The target is the Ribonuclease P protein component.

Target sequence: MSQKTIQKLTKRAQFLFMRQGARAGRGVVLVEARRRDEAGPIGLGLTASKKVGNAVTRNRARRRLREAARQLLPDHGLAGVDYVLVARQSTPEADWTALLDDLKNALIRLRAELETGAAARPQRAPSLNKRETPTESD

Starting binder sequence: GEEELEAYAASLRKEMEAKNVDDAFDLYLDSIVESSALGEKASPEKAEFYSAQFDAVRDTAIDILGDPLNFEANQ

The predicted pose of the binder on its target:
């Protein structure tokens, strides 16, 4: 359970076809998650568009997200799930504690959605949302 | 609602079609980040619109980048 292996996502299609997954934007990061298998390694993709900055800045954002994911995915990631972390313009210089909190909260929300089978957000029908978040610590 | 989403998607499609694959993917990333950020700040009613905008961006990008491209080579 705590010994999950993390594998790198490398193909653009793995980042693009997150269609049946869930997503959570939290402050300095956007996280998408999609179940790949019932078990097996956790997938991790890190990406930053050119609007985040030059190559040095984008690399910094990816390194910060990679370290945050390394710390948080063992406890908060689901086996067999692919996670794509998309940097925002604030990611490279965000307060480290804030970045960790944002990613942690995103992962917790995503786990709740994936485990209940309500993986996709209701985009077309707000009435679908039954406020089934009894674990909303807020 | 629907007309605004259609106009947005049409404009995005034209912009992506004018770009190479890497730049179009970069635009995709910028667009989903923007839609997500707007939704996070929005009232519940507007948040639903921005969530639909996110899906429109993804659908547009899949249409342009997915079908004829090497993305299918990932067996």
């Amino acid at each position: 359970m705590s010994q999950k292996t993390i594998q790198k996502l490398t193909k653009r299609a793995q980042f693009l076809f997150m269609r049946q997954g869930a997503r959570a934007g939290r402050g300095v990061v956007l996280v998408e998650a999609r179940r790949r298998d019932e078990a097996g390694p956790i997938g991790l993709g890190l990406t930053a568009s050119k609007k985040v900055g030059n190559a040095v800045t984008r690399n910094r954002a990816r390194r910060r997200l990679r370290e945050a994911a390394r710390q948080l995915l063992p406890d908060h990631g689901l086996a067999g799930v692919d996670y794509v972390l998309v940097a925002r313009q604030s990611t490279p210089e965000a307060d480290w504690t804030a970045l960790l909190d944002d990613l942690k909260n995103a992962l917790i929300r995503l786990r709740a959605e994936l485990e209940t089978g309500a993986a996709a957000r209701p985009q077309r029908a707000p009435s679908l949302n039954k406020r089934e978040t009894p674990t909303e610590s807020d | 609602g629907e007309e605004e989403l259609e106009a947005y998607a049409a404009s995005l499609r034209k912009e992506m079609e004018a770009k190479n694959v890497d730049d179009a993917f970069d635009l995709y990333l910028d667009s989903i980040v923007e839609s997500s950020a707007l939704g996070e700040k929005a009232s519940p009613e507007k948040a639903e619109f921005y969530s639909a905008q996110f899906d429109a961006v993804r659908d547009t990008a899949i249409d342009i980048l997915g079908d004829p491209l090497n993305f299918e080579a990932n067996q």

However plausible they look, all structures and binding effects here are computed predictions, not measurements.

## Mutant 1: Val33 to Tyr

How should Val33 to Tyr, in the binder's second helix, rank against the starting design?

Result: Far below it in predicted binding. Val33 rests against target Arg88, whereas the tyrosine mutant cannot be placed on the target with confidence. The ring may be too bulky for this site. The starting design remains the current lead.

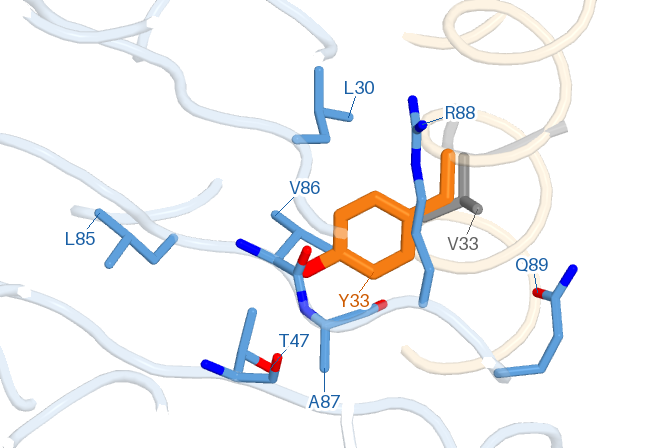
Val33 to Tyr on the earlier pose, with the old side chain gray, the new one orange, and target residues including Leu30, Val86 and Arg88 blue. These views use one predicted model apiece and draw its polar contacts as dashes; some don't hold up in repeat predictions, and the text doesn't count them.

## Mutant 2: Asn70 to Gln

Does Asn70 to Gln, in the binder's third helix, favor or disfavor binding?

Result: It strongly favors predicted binding, and this mutant becomes the current lead. Asn70 has no lasting contact, while the longer glutamine grazes target Ala13 and Phe17. The binder shifts, and its Glu72 forms a salt bridge with target Arg12 as its Phe71 leaves that residue. This rearrangement may matter more than the glutamine's light touch.

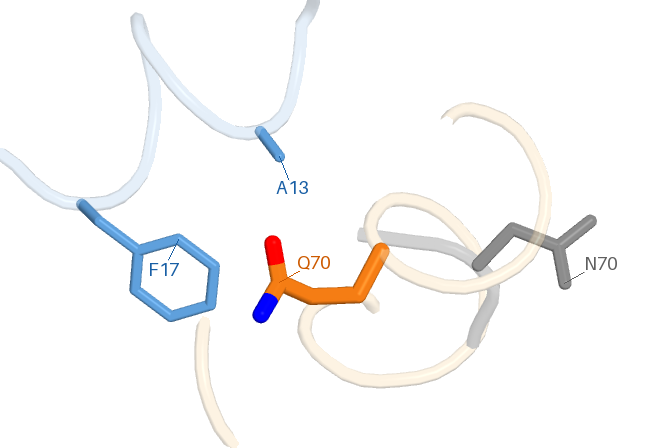
Asn70 to Gln, with target Ala13 and Phe17.

## Mutant 3: Phe25 to Tyr

In which direction does Phe25 to Tyr, in the second helix, push binding?

Result: Sharply downward, by prediction. Phe25 lies against target Arg12 and Phe15, but tyrosine only brushes target Phe15 and Thr47. The binder moves and loses its Glu72 salt bridge. The added hydroxyl probably suits this largely nonpolar contact poorly.

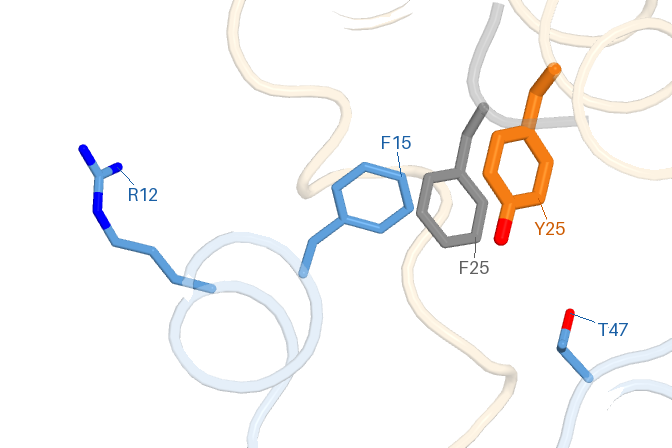
Phe25 to Tyr, with target Arg12, Phe15 and Thr47.

## Mutant 4: Gln70 to Ser

Were the binder to carry Gln70 to Ser, how would it fare against the current lead?

Result: It is expected to fare far worse. Serine seems too short to reach target Ala13 and Phe17, as asparagine does. Binder Val21 gains contact with target Arg12, but binder Leu69 leaves target Arg12 and Ala13, and the Glu72 salt bridge breaks.

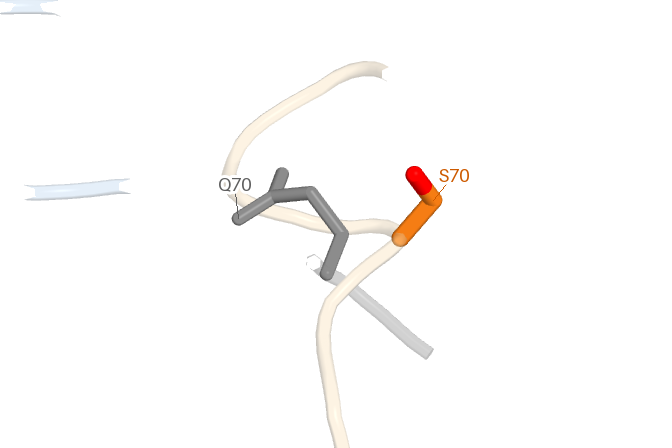
Gln70 to Ser, with no target residue close enough to draw.

## Mutant 5: Arg58 to Asn

What does Arg58 to Asn, in the third helix, do to binding?

Result: It greatly weakens modelled binding. Arg58 touches target Met18 and pairs with the charge of target Glu32, while asparagine meets target Arg19 instead. In the altered pose, binder Phe25 gains target Leu16 and binder Leu69 loses target Arg12 and Ala13. These contacts do not reveal which difference is costly.

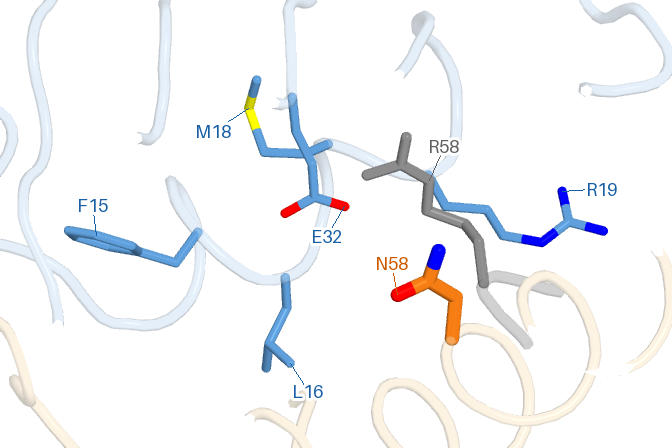
Arg58 to Asn, with target Met18, Arg19 and Glu32.

## Mutant 6: Glu72 to Met

Where should Glu72 to Met, near the end of the third helix, rank against the current lead?

Result: Below it in predicted binding. Uncharged methionine cannot keep the salt bridge to target Arg12 and finds no stable partner. The binder shifts, its Asp22 and Leu69 also lose Arg12, and its Ile62 leaves target Leu16. The acid may help anchor this end.

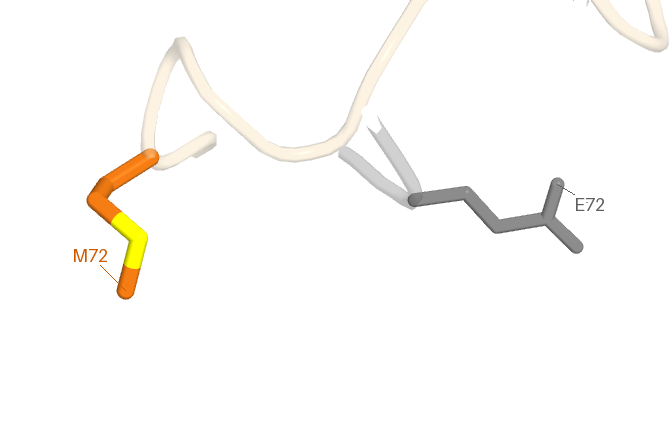
Glu72 to Met, with no target residue in drawing range.

## Mutant 7: Val33 to Asn

Does Val33 to Asn favor or disfavor binding?

Result: It strongly disfavors computed binding. In the current lead, valine nestles against target Val86 and Arg88. Asparagine hydrogen-bonds to target Arg88 and the backbone of target Ala87, but the binder moves and loses contacts through Leu69 and Glu72. The new bonds apparently do not repay the cost of replacing a snug nonpolar group with a polar one.

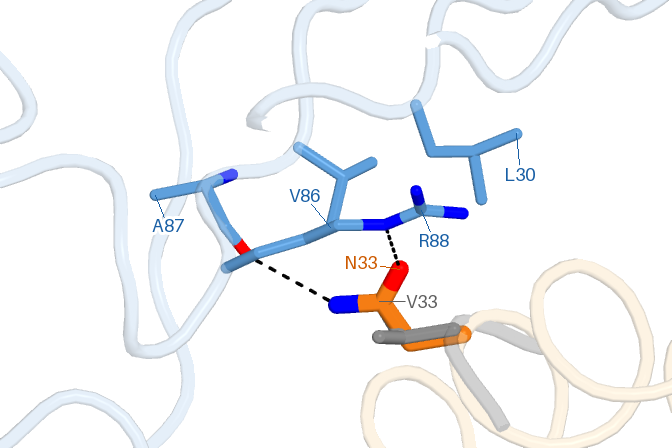
Val33 to Asn, with target Leu30, Val86, Ala87 and Arg88.

## Mutant 8: Glu3 to Leu

Which way does Glu3 to Leu, in the first helix, push binding?

Result: Steeply downward in the prediction. Neither side chain has a steady hold on the target, yet the pose changes and binder Glu72 parts from target Arg12. The local contacts do not explain so large a drop.

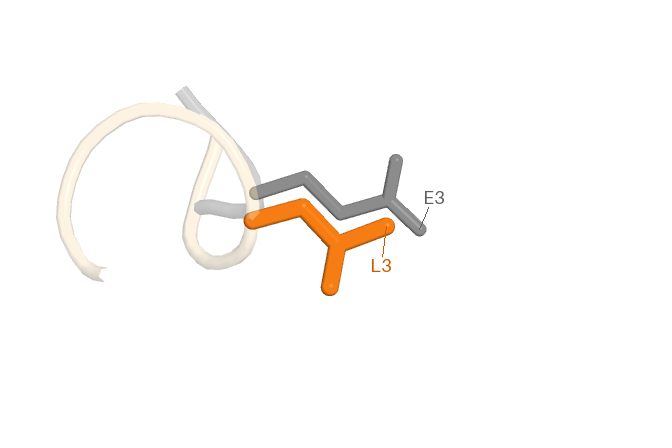
Glu3 to Leu, with no target residue near enough to show.

## Mutant 9: Phe54 to Tyr

With Phe54 to Tyr in its third helix, how would the binder fare against the current lead?

Result: It is predicted to fare worse. Tyrosine keeps the ring's contacts with target Arg23 and Leu30 and adds a hydrogen bond to target Glu32. However, binder Val33 leaves target Val86, and binder Leu69 leaves target Arg12 and Ala13. Shifting to accommodate the hydroxyl may cost more than its bond returns.

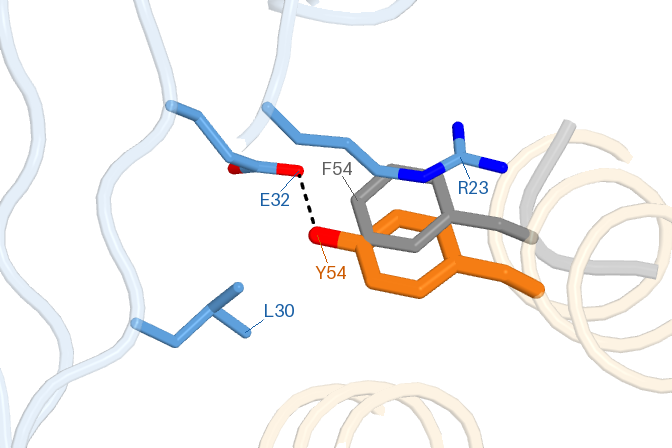
Phe54 to Tyr, with target Arg23, Leu30 and Glu32.

## Mutant 10: Phe25 to His

What does Phe25 to His do to binding?

Result: It weakens predicted binding. The smaller, more polar ring gives up target Arg12 and Phe15 and merely skims target Thr47. Binder Asp22, Tyr28 and Val33 each lose a contact as the pose adjusts. Together with the tyrosine result, this suggests that position 25 needs a nonpolar ring.

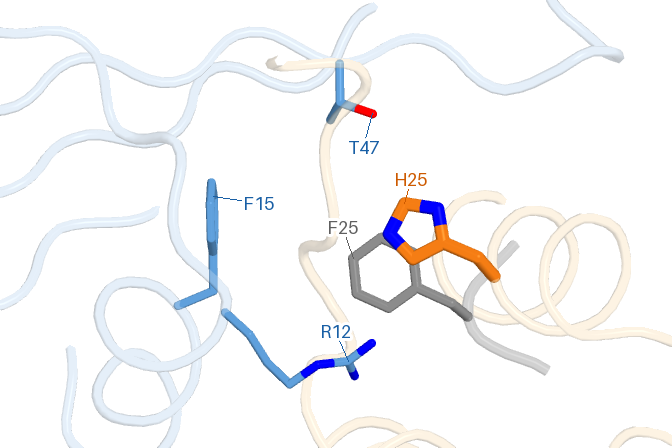
Phe25 to His, with target Arg12, Phe15 and Thr47.

## Mutant 11: Glu6 to Arg

How should Glu6 to Arg, in the first helix, rank against the current lead?

Result: Far below it in computed binding. Neither residue contacts the target consistently, but the binder shifts and its Val33 and Leu69 lose packing. Reversing a negative charge could be unfavorable against such an arginine-rich target, though no direct contact establishes this.

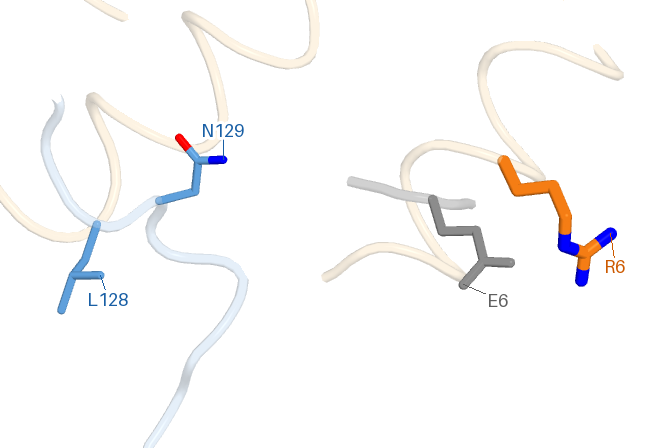
Glu6 to Arg, with target Leu128 and Asn129.

## Mutant 12: Glu72 to Thr

Is binding favored or disfavored by Glu72 to Thr?

Result: It is predicted to be strongly disfavored. Short, neutral threonine loses the salt bridge to target Arg12 and makes no lasting contact. The pose moves, separating binder Phe25, Val33 and Leu69 from target Phe15, Val86 and Ala13, respectively. Polarity alone seems no substitute for charge here.

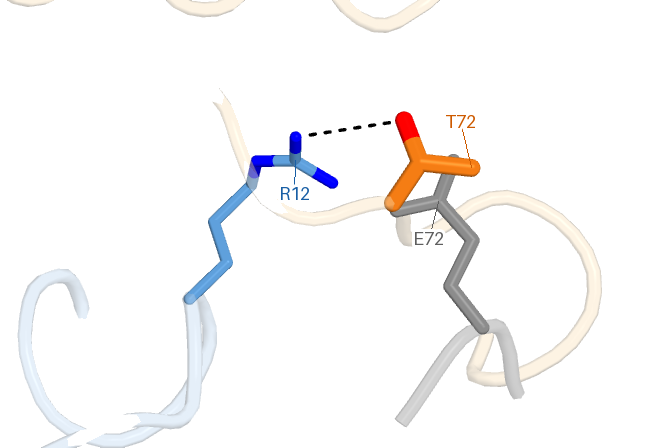
Glu72 to Thr, with target Arg12.

## Mutant 13: Arg58 to Ala

In which direction does Arg58 to Ala push binding?

Result: Upward, by prediction, and the change joins Gln70 in the current lead. Alanine trades target Met18 and Glu32 for contact with target Arg19. The binder resettles, its Asp55 forming a salt bridge with Arg19 and its Phe25 reaching target Leu16, although its Leu69 and Glu72 lose contacts.

Asparagine also gives up the Glu32 salt bridge, so that loss alone cannot explain its poor showing. A small nonpolar side chain may simply fit better beside target Arg19.

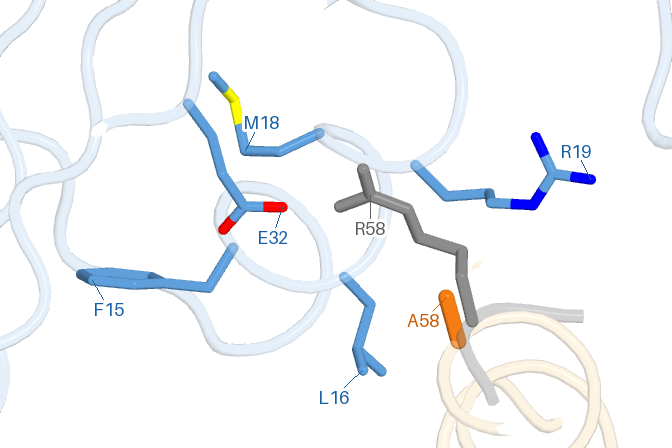
Arg58 to Ala, with target Met18, Arg19 and Glu32.

## Mutant 14: Phe54 to Gln

Were the binder to carry Phe54 to Gln, how would it compare with the current lead?

Result: It is expected to bind less well. Glutamine stays against target Arg23 and hydrogen-bonds to it, but loses target Leu30, while binder Ser51 loses a hydrogen bond to Arg23. The phenyl ring's value probably lies in covering both target side chains with a nonpolar face.

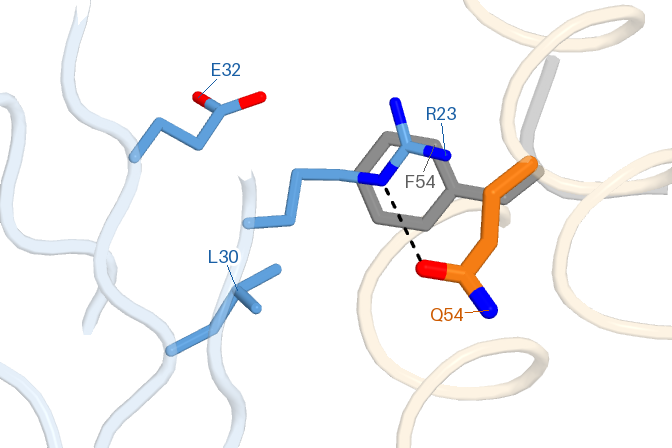
Phe54 to Gln, with target Arg23, Leu30 and Glu32.

## Mutant 15: Phe71 to Glu

What does Phe71 to Glu, late in the third helix, do to binding?

Result: It strengthens modelled binding and is carried forward with Gln70 and Ala58. Phe71 leans on target Phe17, whereas glutamate has no steady partner. Binder Leu69 now settles against target Arg12, Ala13 and Leu16, while binder Phe25 releases Leu16. The gain may come from this repacking, or from extra negative charge near a basic target.

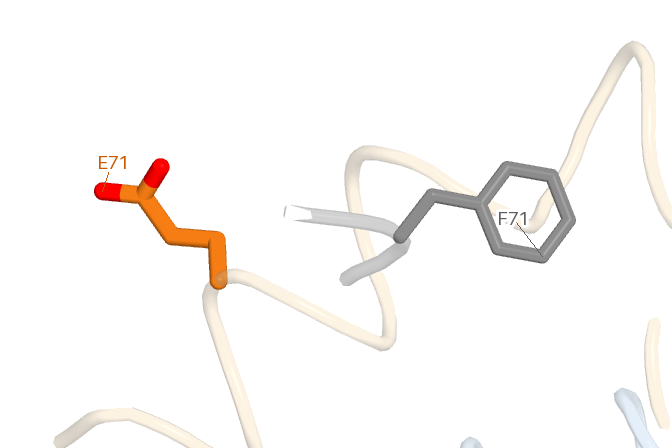
Phe71 to Glu, with no target residue close enough to draw.

## Mutant 16: Ala9 to Ser

Where should Ala9 to Ser, in the first helix, rank against the current lead?

Result: About level with it in predicted binding, and the change is not kept. Neither small side chain engages the target steadily, so the added hydroxyl appears to matter little.

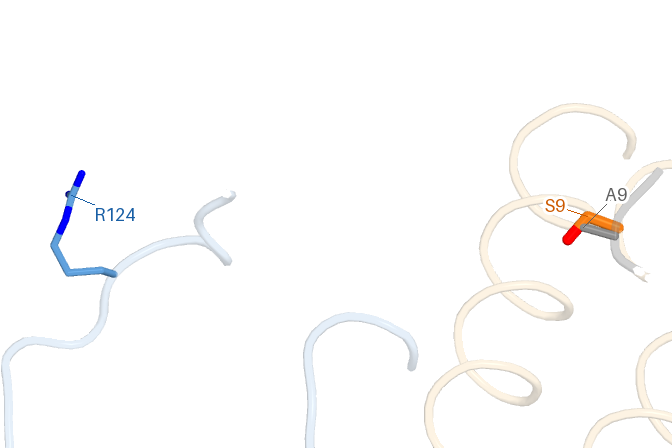
Ala9 to Ser, with target Arg124.

## Mutant 17: Glu72 to Val

Does Glu72 to Val favor or disfavor binding?

Result: It disfavors predicted binding. In the current lead, Glu72 again pairs with target Arg12. Nonpolar valine makes no lasting contact, and binder Leu69 slips off target Leu16. As with methionine and threonine, the missing charge is the likely cause.

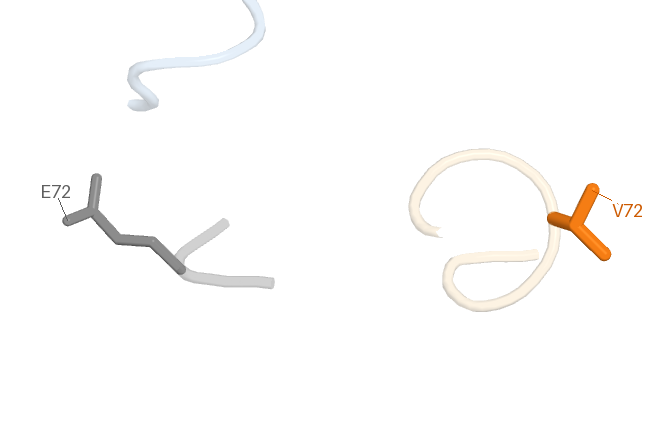
Glu72 to Val, with no target residue in drawing range.

## Mutant 18: Val33 to Leu

Which way does Val33 to Leu push binding?

Result: Downward in the prediction. Leucine keeps valine's contacts with target Val86 and Arg88 and adds target Leu30, so lost contacts do not explain the drop. The site may prefer valine's compact shape to a longer side chain.

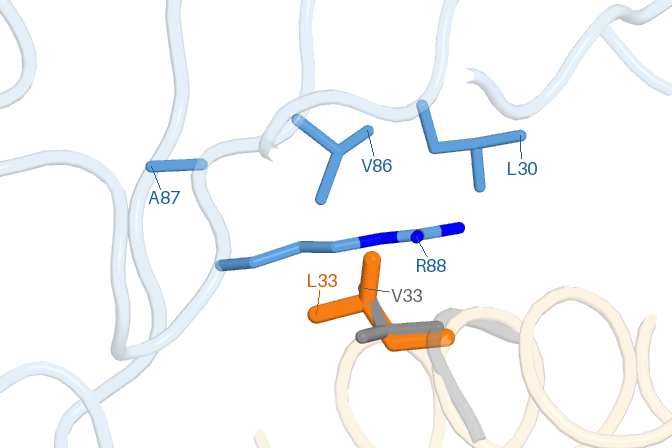
Val33 to Leu, with target Leu30, Val86, Ala87 and Arg88.

## Mutant 19: Phe54 to Lys

Were the binder to carry Phe54 to Lys, how would it fare against the current lead?

Result: It is predicted to fare far worse. Phe54 covers target Arg23 and Leu30, but the lysine mutant yields no reliable bound arrangement, so its contacts are unknown. Removing the ring and placing a positive charge beside Arg23 are both plausible penalties.

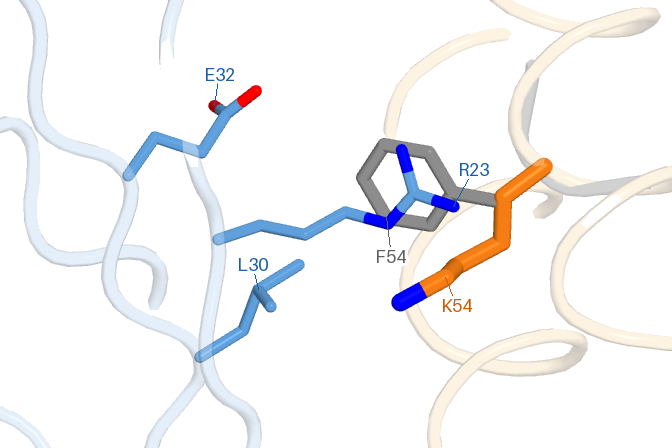
Phe54 to Lys on the earlier pose, with target Arg23, Leu30 and Glu32.

## The overall best and what the target wants

Mutant 15 ranks highest, far above the starting design in predicted binding. It carries Arg58 to Ala, Asn70 to Gln and Phe71 to Glu.

Final binder sequence: GEEELEAYAASLRKEMEAKNVDDAFDLYLDSIVESSALGEKASPEKAEFYSAQFDAVADTAIDILGDPLQEEANQ

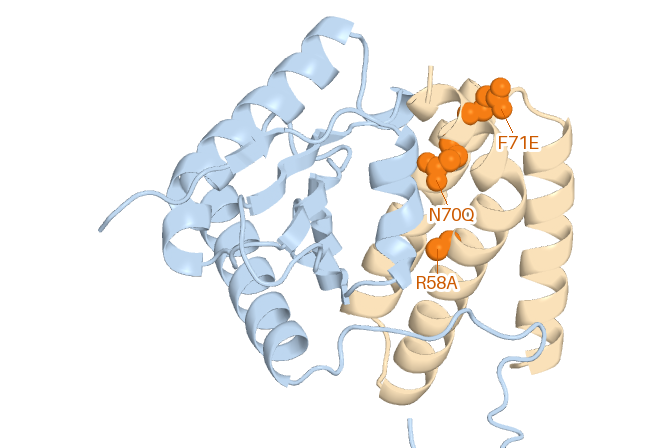
The final complex, with the target pale blue, the binder pale orange and side chains that differ from the start as orange spheres.

The predictions favor an interface built on the binder's second and third helices, with closely fitted nonpolar side chains at its core. Binder Phe25 suits target Arg12 and Phe15, binder Val33 suits target Val86 and Arg88, and binder Phe54 suits target Arg23 and Leu30. Alanine is the best residue tried at binder position 58, beside target Arg19. Binder Tyr28, Leu29, Ile32, Ile62 and Leu69 add packing, though no mutant tests them.

Around this core, the models favor acids facing the target's arginines. Binder Glu72 pairs with target Arg12 and outranks every replacement tried. Binder Asp22, Glu40, Asp55 and Asp59, all untested, pair with target Arg12, Arg88, Arg23 and Arg19, respectively. Gln70 and Glu71 are preferred in the binder despite little direct contact, perhaps because they help position their neighbors.

The predictions argue against polar groups at binder positions 25 and 54, added bulk or polarity at 33, asparagine at 58, shorter side chains at 70 and loss of the acid at 72. They also caution against replacing binder Glu3 or Glu6, although neither has a steady target contact. An extra hydrogen bond or contact does not ensure better predicted binding, especially when packing elsewhere is lost.